# A nanobody against a Vibrio EfeO-type cupredoxin-like domain-containing protein

Target sequence: MVNWAKQWAVIALLMASGVAQANIHQWKETEYQTYSDKTHVKFKLINKFSKTAPFYVRIDDKKFPNKLMLSPDQEIELDITFDTPPGITSVKHVCTLMITGEENDYETCTKLTFKRY

Starting nanobody, numbered sequentially along its chain: DVQLQASGGGSVQAGGSLRLSCVASQNIFSQYVLGWYRQVPGSQRERVALIVDDDTFYAGSVEGRFTISRDNAKNSIYLQMNNLKPEDSAVYYCRAIKGGSYWGQGTQVTVSS

Here is the predicted structure of the unmutated complex.
Amino acid sequence: MVNWAKQWAVIALLMASGVAQANIHQWKETEYQTYSDKTHVKFKLINKFSKTAPFYVRIDDKKFPNKLMLSPDQEIELDITFDTPPGITSVKHVCTLMITGEENDYETCTKLTFKRY
Amino acid sequence: DVQLQASGGGSVQAGGSLRLSCVASQNIFSQYVLGWYRQVPGSQRERVALIVDDDTFYAGSVEGRFTISRDNAKNSIYLQMNNLKPEDSAVYYCRAIKGGSYWGQGTQVTVSS
């Protein structure tokens, strides 16, 4: 098992429009080659806002109902399983919406690509 | 893409009430987060209310006076505005969030002293 503290790379430029962002996705990689009909991926969701805030997850068109309450600087690792049918490249968007109260609410999305053999 | 139609604006005296409606395309609540924003000329749009699943969020200046609600069968959200004040005068917009934002056309609310 790879230590979660190792080899994590920040793909910050894919998550933001160039303004300081507090809804951070850390992905080890976003392009996968797979040999299975199901592919398991993990990423870290990090609250860099100054207050505890709720985060809501959406994957493509599916919203997940359980909000995640994250304190300032809190990280949580999310484990997601995707269907990756053979012979095609699957494209998935993993999005989180952070509610900040007095600031503009926004969604951060990461695009994942799965080439299935 | 989603289409949003806001309505229900008008003129009222201070202390009065209005109810805004926003109708969206089918299946809006399964994919989008919906809310109400307002804009006074020369200022940025500000959030008035937001509904995320069963959770609601309000601007501090309207909390206790405004209520956001939804009707899934009519694919609509509403903003009930009570005890209106002149400072509530603005163009009100509904917004749908999925990645980016989709905005309806605004509806004018004018509150006279």
């Amino acid at each position: 098992m790879v230590n979660w503290a190792k080899q994590w790379a920040v793909i910050a430029l894919l998550m933001a429009s160039g303004v300081a962002q507090a809804n951070i996705h850390q992905w080890k990689e976003t392009e996968y080659q797979t040999y299975s009909d199901k592919t398991h991926v993990k990423f870290k969701l990090i609250n860099k806002f100054s207050k505890t805030a709720p985060f809501y997850v959406r994957i493509d068109d599916k919203k997940f109902p359980n909000k995640l309450m994250l304190s300032p600087d809190q990280e949580i690792e999310l484990d997601i399983t995707f269907d990756t049918p053979p012979g095609i490249t699957s494209v998935k968007h993993v999005c989180t919406l952070m509610i900040t109260g007095e600031e503009n609410d926004y969604e951060t999305c990461t695009k994942l690509t799965f080439k299935r053999y | 893409d989603v289409q949003l139609q806001a309505s229900g604006g008008g003129s009222v005296q201070a202390g009065g009430s209005l109810r805004l409606s926003c109708v969206a395309s089918q299946n809006i609540f399964s994919q989008y987060v919906l809310g109400w924003y307002r804009q006074v000329p020369g200022s940025q749009r500000e959030r008035v209310a937001l509904i995320v699943d069963d959770d609601t969020f309000y601007a501090g200046s309207v909390e206790g006076r405004f209520t956001i609600s939804r009707d899934n069968a009519k694919n609509s959200i509403y903003l009930q505005m009570n005890n209106l004040k002149p400072e509530d005068s603005a163009v009100y917009y509904c917004r749908a969030i999925k990645g980016g934002s989709y905005w309806g056309q605004g509806t004018q609310v004018t509150v006279s002293s």

All structures here were computed, and every statement about binding rests on a prediction rather than a measurement.

## CDR3 and the target's charged residues

The first trial made the CDR3 edit R95H, and predicted affinity was far lower. The arginine had only grazed target D105, and the histidine variant could not be placed reliably on the target. So faint a contact hardly explains so large a loss.

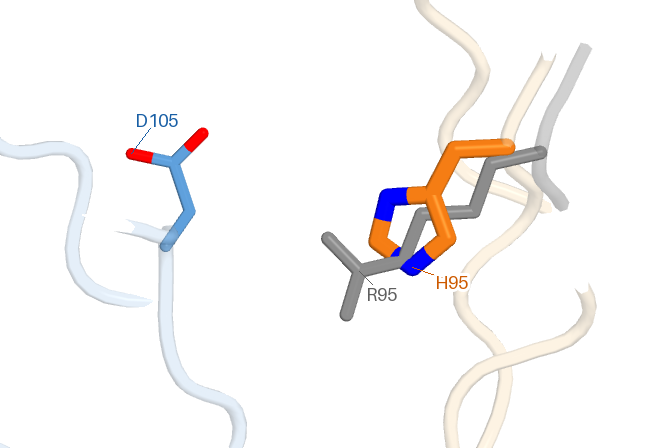
R95H near target D105, with the old side chain in gray, the new one in orange and target residues in blue. The close-ups each come from a single predicted structure, whose polar contacts are dashed; some don't hold up in repeat predictions, and the text doesn't count them.

With K98R, also in CDR3, predicted binding was essentially unchanged. The lysine had formed a salt bridge with target D61 while lying against the similarly charged target R58. Arginine kept this mix of attraction and repulsion and added a hydrogen bond to the backbone of target D60, to no evident benefit. The starting design was retained.

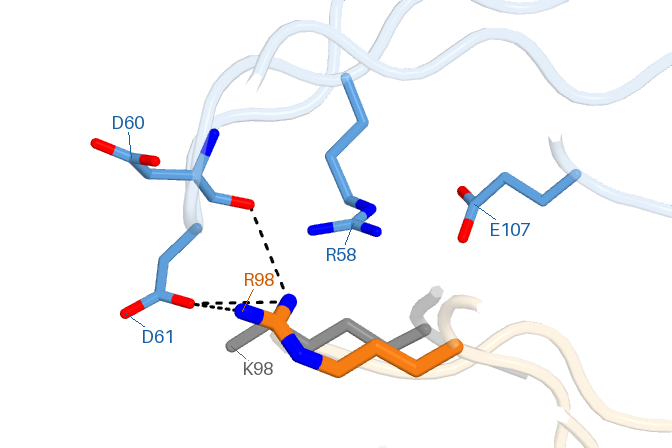
K98R with target R58, D60, D61 and E107.

## CDR2 and CDR3 across the target's strands

The CDR2 edit V52F scored below the starting design. Valine had rested against target Y56, whereas phenylalanine left the binding position uncertain. A large ring may not fit the space occupied by a compact, branched side chain.

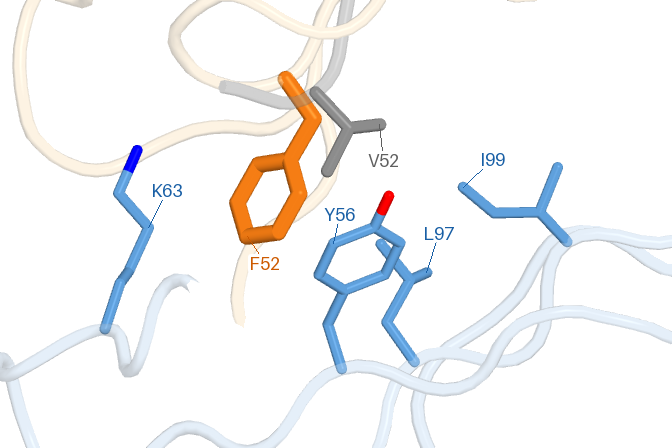
V52F with target Y56, K63, L97 and I99.

The next trial paired D53R in CDR2 with G99K in CDR3, and predicted binding was much weaker. Binder D53 had made a salt bridge with target K63, and binder G99 a backbone hydrogen bond with target E107. No dependable complex emerged. Reversing the charge beside K63 was a plausible cause, but the effects of the two edits could not be separated.

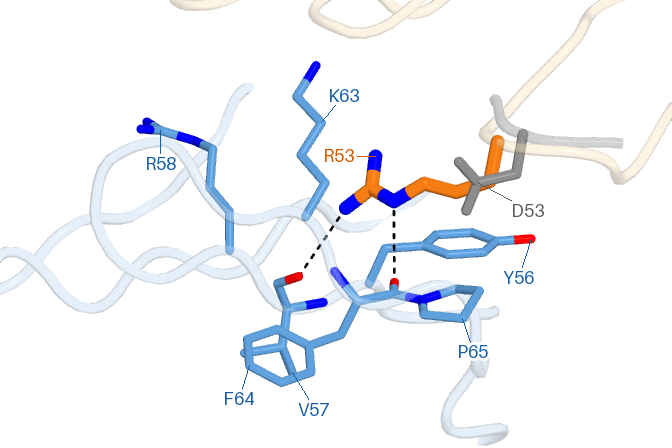
D53R with target Y56, V57, R58, K63, F64 and P65.

G99R alone improved predicted binding and became the best design so far. Arginine preserved the backbone hydrogen bond to target E107 and filled space that glycine had left empty. It formed a salt bridge with target D61, hydrogen-bonded to target H93, and lay along H93, C95 and C109. Its long stem and charged tip seemed well suited to a strand surface with an acid at its edge.

The nanobody also shifted. Binder D53 gained a salt bridge to target R58 and binder G100 a backbone hydrogen bond to target E107, while the CDR1 residues F29, Q31 and Y32 lost their contacts with target K63 or D61.

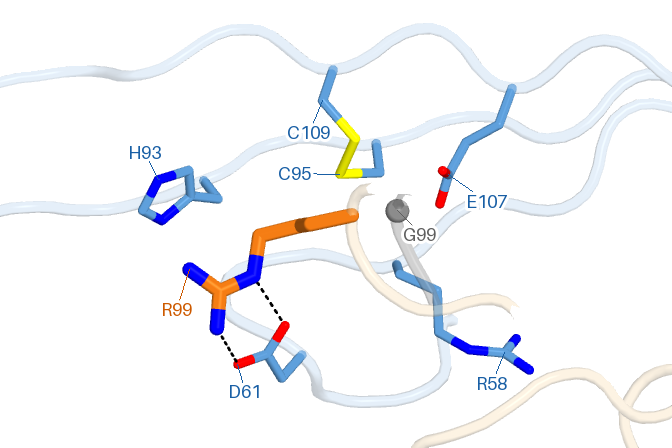
G99R with target R58, D61, H93, C95, E107 and C109.

Combining S30A in CDR1 with V52S in CDR2 gave far lower predicted affinity than the G99R design. Binder S30 had no consistent partner, but V52 had leaned on target Y56, and the variant had no well-defined placement. Losing a nonpolar contact to a small, polar serine was the likelier cause, although neither edit was tested alone.

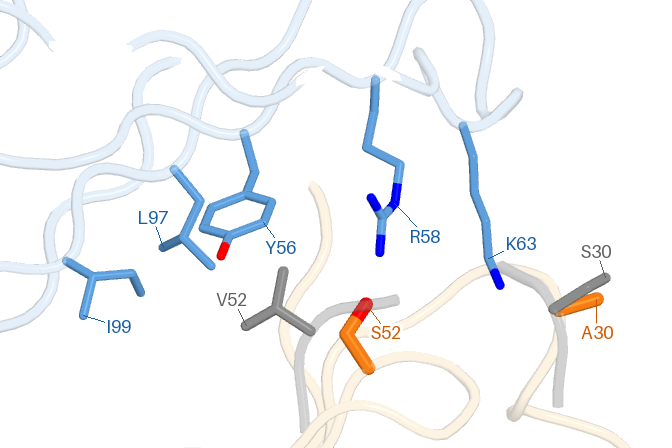
V52S and S30A, laid onto the earlier design's pose, with target Y56, R58, K63, L97 and I99.

K98L in CDR3 was predicted to be very harmful. In the best design so far, the lysine lay against target D61 and formed a salt bridge with it. Leucine cannot pair with an acid, which may be why this particular variant found no convincing binding position.

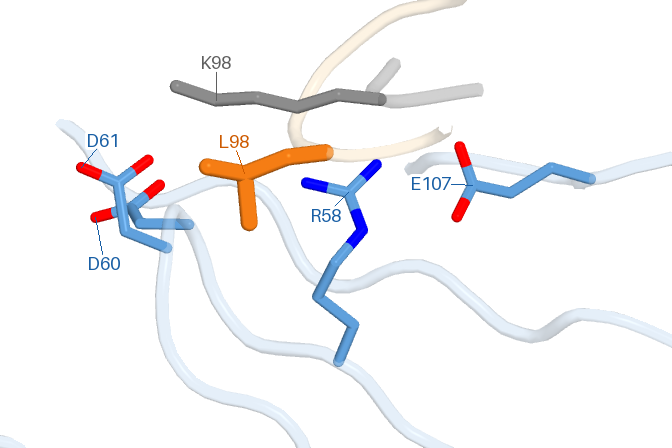
K98L with target R58, D60, D61 and E107.

## CDR2 around target Y56

F57I reduced predicted binding. Isoleucine still touched target Y56 and I99, as the phenylalanine had, and framework residue R47 gained a contact with target G101. However, the salt bridge from binder D53 to target R58 and the hydrogen bond from binder G100 to target E107 disappeared. The flat ring may have helped seat the whole nanobody.

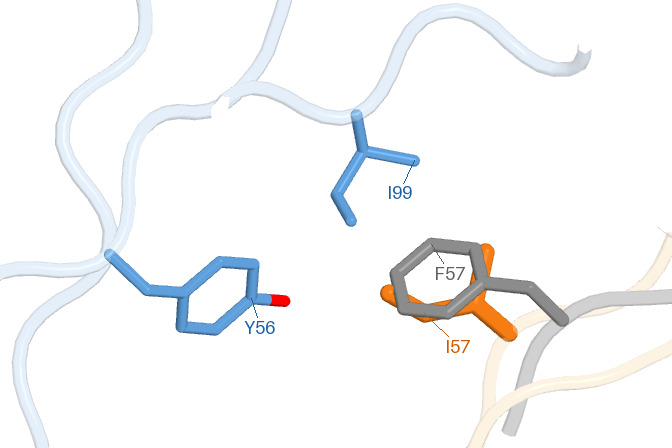
F57I with target Y56 and I99.

Predicted binding was much weaker with F57L. The contacts with target Y56 and I99 could no longer be assessed, because the modelled complex was unreliable. Taken with the isoleucine result, this suggested that hydrophobicity alone was not enough here and that the ring's size or shape mattered.

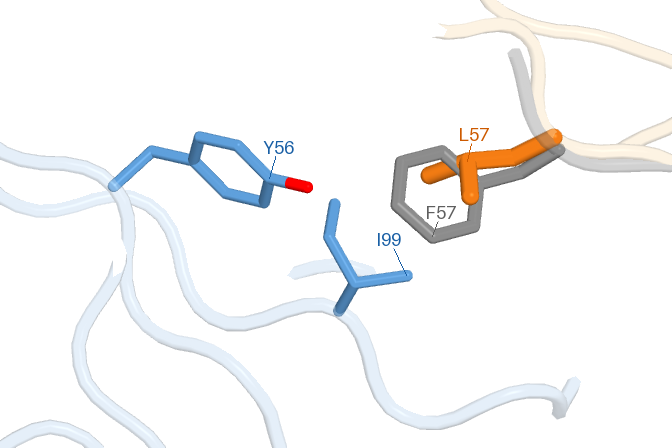
F57L, laid onto the earlier design's pose, with target Y56 and I99.

D53E scored below the best design so far. Glutamate stayed against target K63 but lost the aspartate's salt bridge to target R58, and binder D55 no longer rested on target Y56. The charge was the same, so the extra methylene probably put the carboxylate in a less useful place.

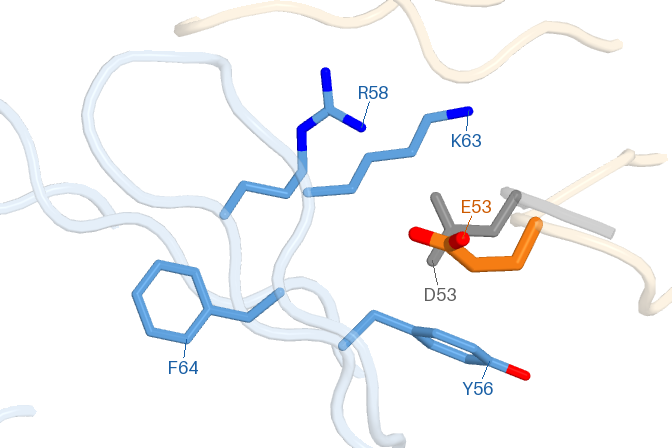
D53E with target Y56, R58, K63 and F64.

For D55Y, predicted affinity was far lower. The aspartate had nestled against target Y56, hydrogen-bonded to it and formed a salt bridge with target K67. With tyrosine, the nanobody's position was unresolved. A bulky, neutral ring was presumably a poor substitute for a small acid that served both partners.

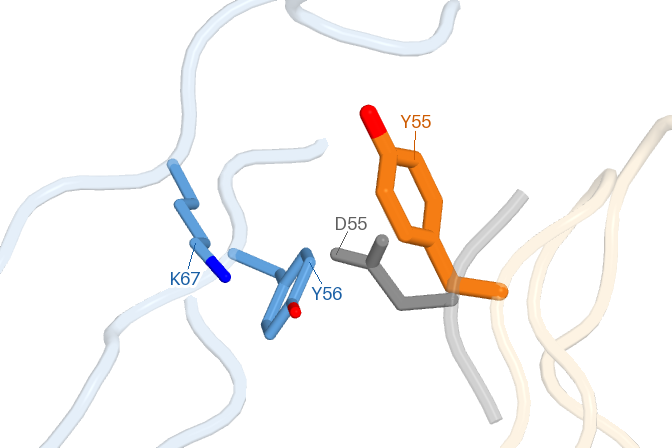
D55Y, laid onto the earlier design's pose, with target Y56 and K67.

## CDR3 and CDR1 near target E107 and L97

The CDR3 edit G100R greatly reduced predicted binding. Glycine had hydrogen-bonded to target E107 through its backbone, while arginine made no lasting contact with the target, despite the nearby acid. Glycine allows backbone angles that other residues disfavor, and the loop may have needed that freedom.

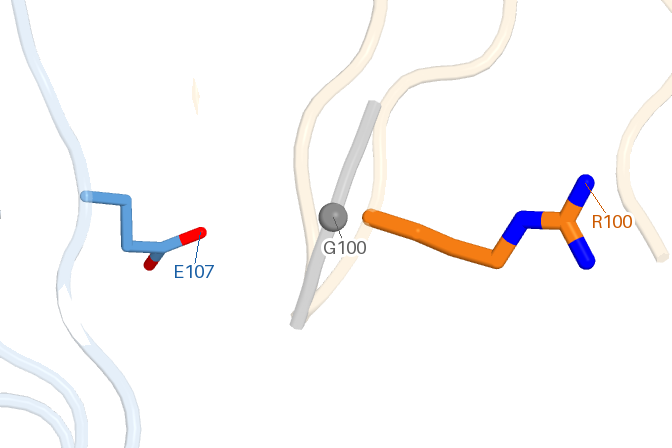
G100R with target E107.

V33T in CDR1 was predicted to be helpful and was carried forward alongside G99R. Threonine sat against target L97 just as valine had. It keeps the branched shape while exchanging a methyl for a hydroxyl, but the contacts did not reveal why this was preferred.

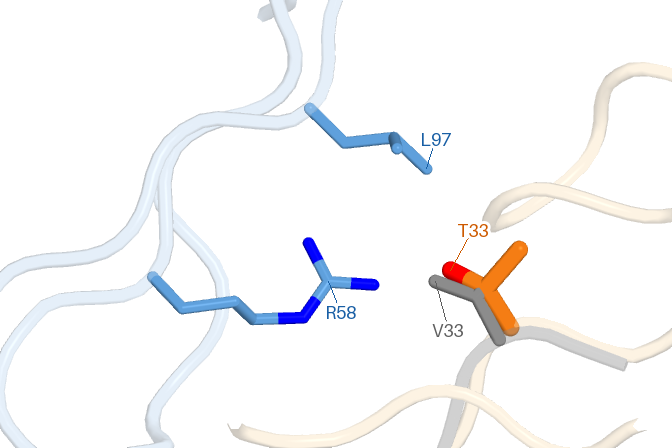
V33T with target R58 and L97.

## CDR2, CDR3 and the target surface around R58

Together, D53P in CDR2 and I97K in CDR3 scored far below the best design so far. Binder D53 had formed salt bridges with target R58 and K63, and binder I97 had lain against target E107. The variant lacked a trustworthy placement. Proline removes the charge and constrains the backbone, while lysine replaces a compact nonpolar group, so either edit could have been responsible.

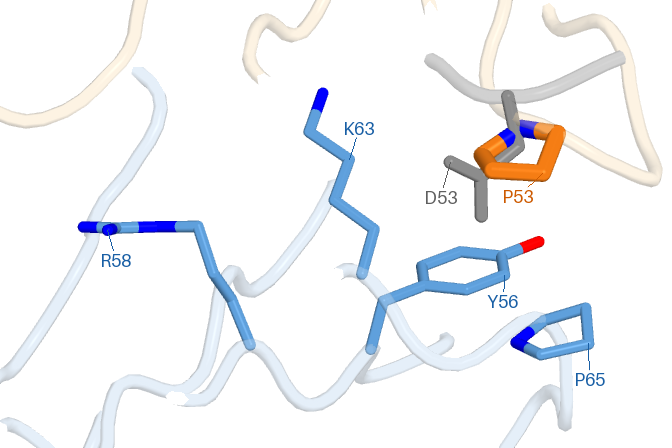
D53P with target Y56, R58, K63 and P65.

The CDR2 pair L50A and F57M made predicted binding much weaker. Binder L50 had brushed target I99 and D105, and F57 had covered target Y56 and I99. No clear binding arrangement remained. Both edits trimmed nonpolar bulk beside I99, and the result fitted the earlier losses at position 57 without isolating either edit.

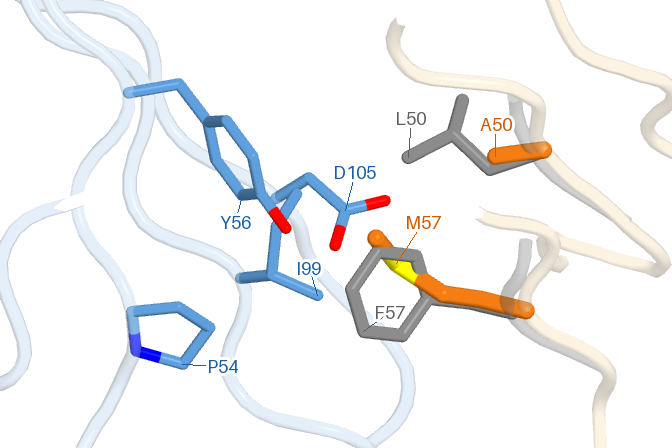
F57M and L50A, laid onto the earlier design's pose, with target P54, Y56, I99 and D105.

When D54E in CDR2 was combined with K98L in CDR3, predicted affinity was higher, and both edits joined the best design so far. Binder D54 had no regular partner, and the glutamate made only glancing contact with target K63. Leucine lay against target R58 and D61, where the lysine had touched only D61.

K98L had been predicted to be very harmful earlier, but V33T and D54E were now present, and the lysine had already lost its salt bridge to D61. Leucine may therefore have had less to give up, and it could rest beside R58 without charge repulsion. Neither edit could be credited alone.

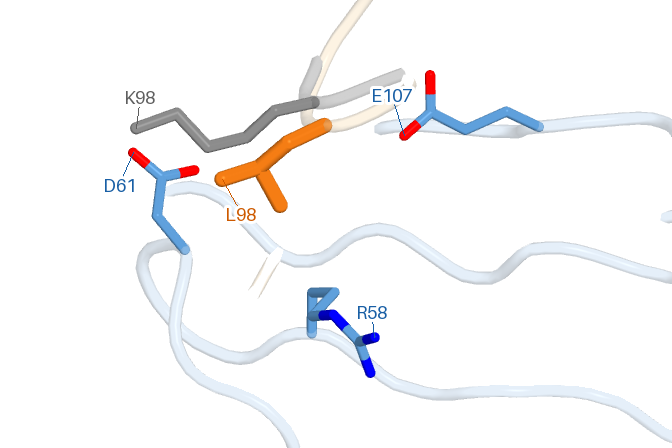
K98L with target R58, D61 and E107.

R99Y in CDR3 reduced predicted binding. Tyrosine kept the backbone hydrogen bond to target E107, still lay on target H93 and C95, and hydrogen-bonded to target D60. It lost the arginine's salt bridge to target D61 and contact with target C109, and binder L98 also parted from D61. The ring apparently replaced only some of what arginine's reach and charge had provided.

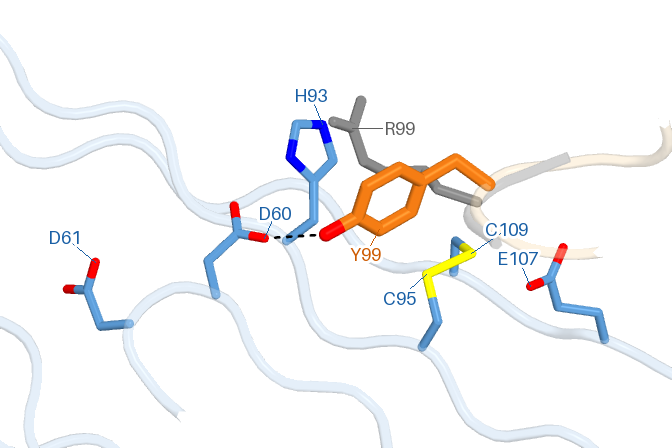
R99Y with target D60, D61, H93, C95, E107 and C109.

With V52T in CDR2, predicted affinity was far lower. Valine had been in contact with target Y56, and the threonine variant could not be positioned with any certainty. Because the two side chains are nearly the same shape, polarity was the likely problem. The same exchange had been predicted to help at binder position 33, so its effect depended on the surroundings.

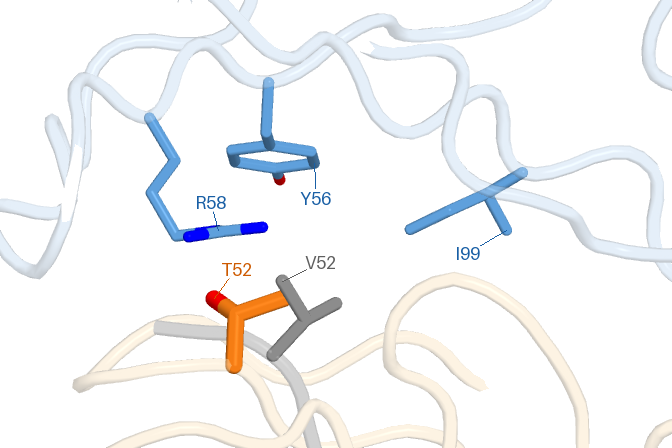
V52T with target Y56, R58 and I99.

## The whole interface

The best design overall carried V33T, D54E, K98L and G99R. Its predicted binding was far stronger than that of the starting nanobody, and its interface was modelled with confidence.

Final sequence: DVQLQASGGGSVQAGGSLRLSCVASQNIFSQYTLGWYRQVPGSQRERVALIVDEDTFYAGSVEGRFTISRDNAKNSIYLQMNNLKPEDSAVYYCRAILRGSYWGQGTQVTVSS

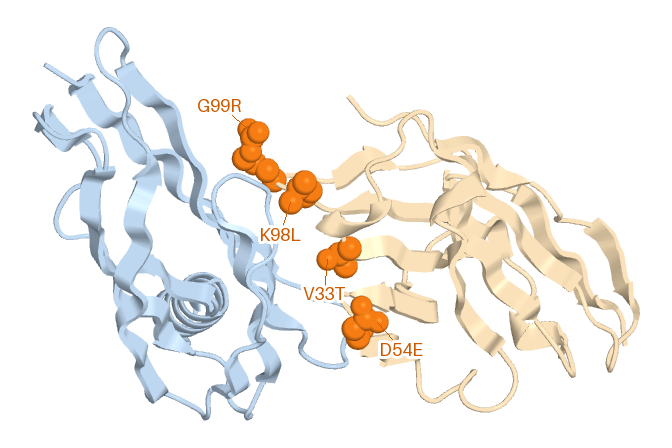
The final complex, with the target in pale blue, the binder in pale orange and the side chains that differ from the start as orange spheres.

The predictions favor nonpolar cover for target P54, Y56 and I99, supplied by an aromatic ring at binder position 57, a compact valine at 52 and, less certainly, leucine at 50. Beside this patch, they favor short acids: binder D53 for target R58, and binder D55 for target Y56 and K67. Threonine is preferred to valine at binder position 33, against target L97.

In CDR3, they favor arginine at 99, reaching across target H93, C95 and C109 to D61, and glycine at 100, with the backbones of both bonding to target E107. Leucine at 98 is favored only in the company of T33 and E54. Binder R95 is worth keeping despite its slight contact. Framework R47 pairs with target D105 and binder Q31 contacts target R58, K62 and K63, though neither was varied.

The predictions argue against polar or bulky residues at binder position 52, aliphatic replacements for F57, lengthening D53, exchanging the charge of D55 or R99 for a ring, and placing a large side chain at 100.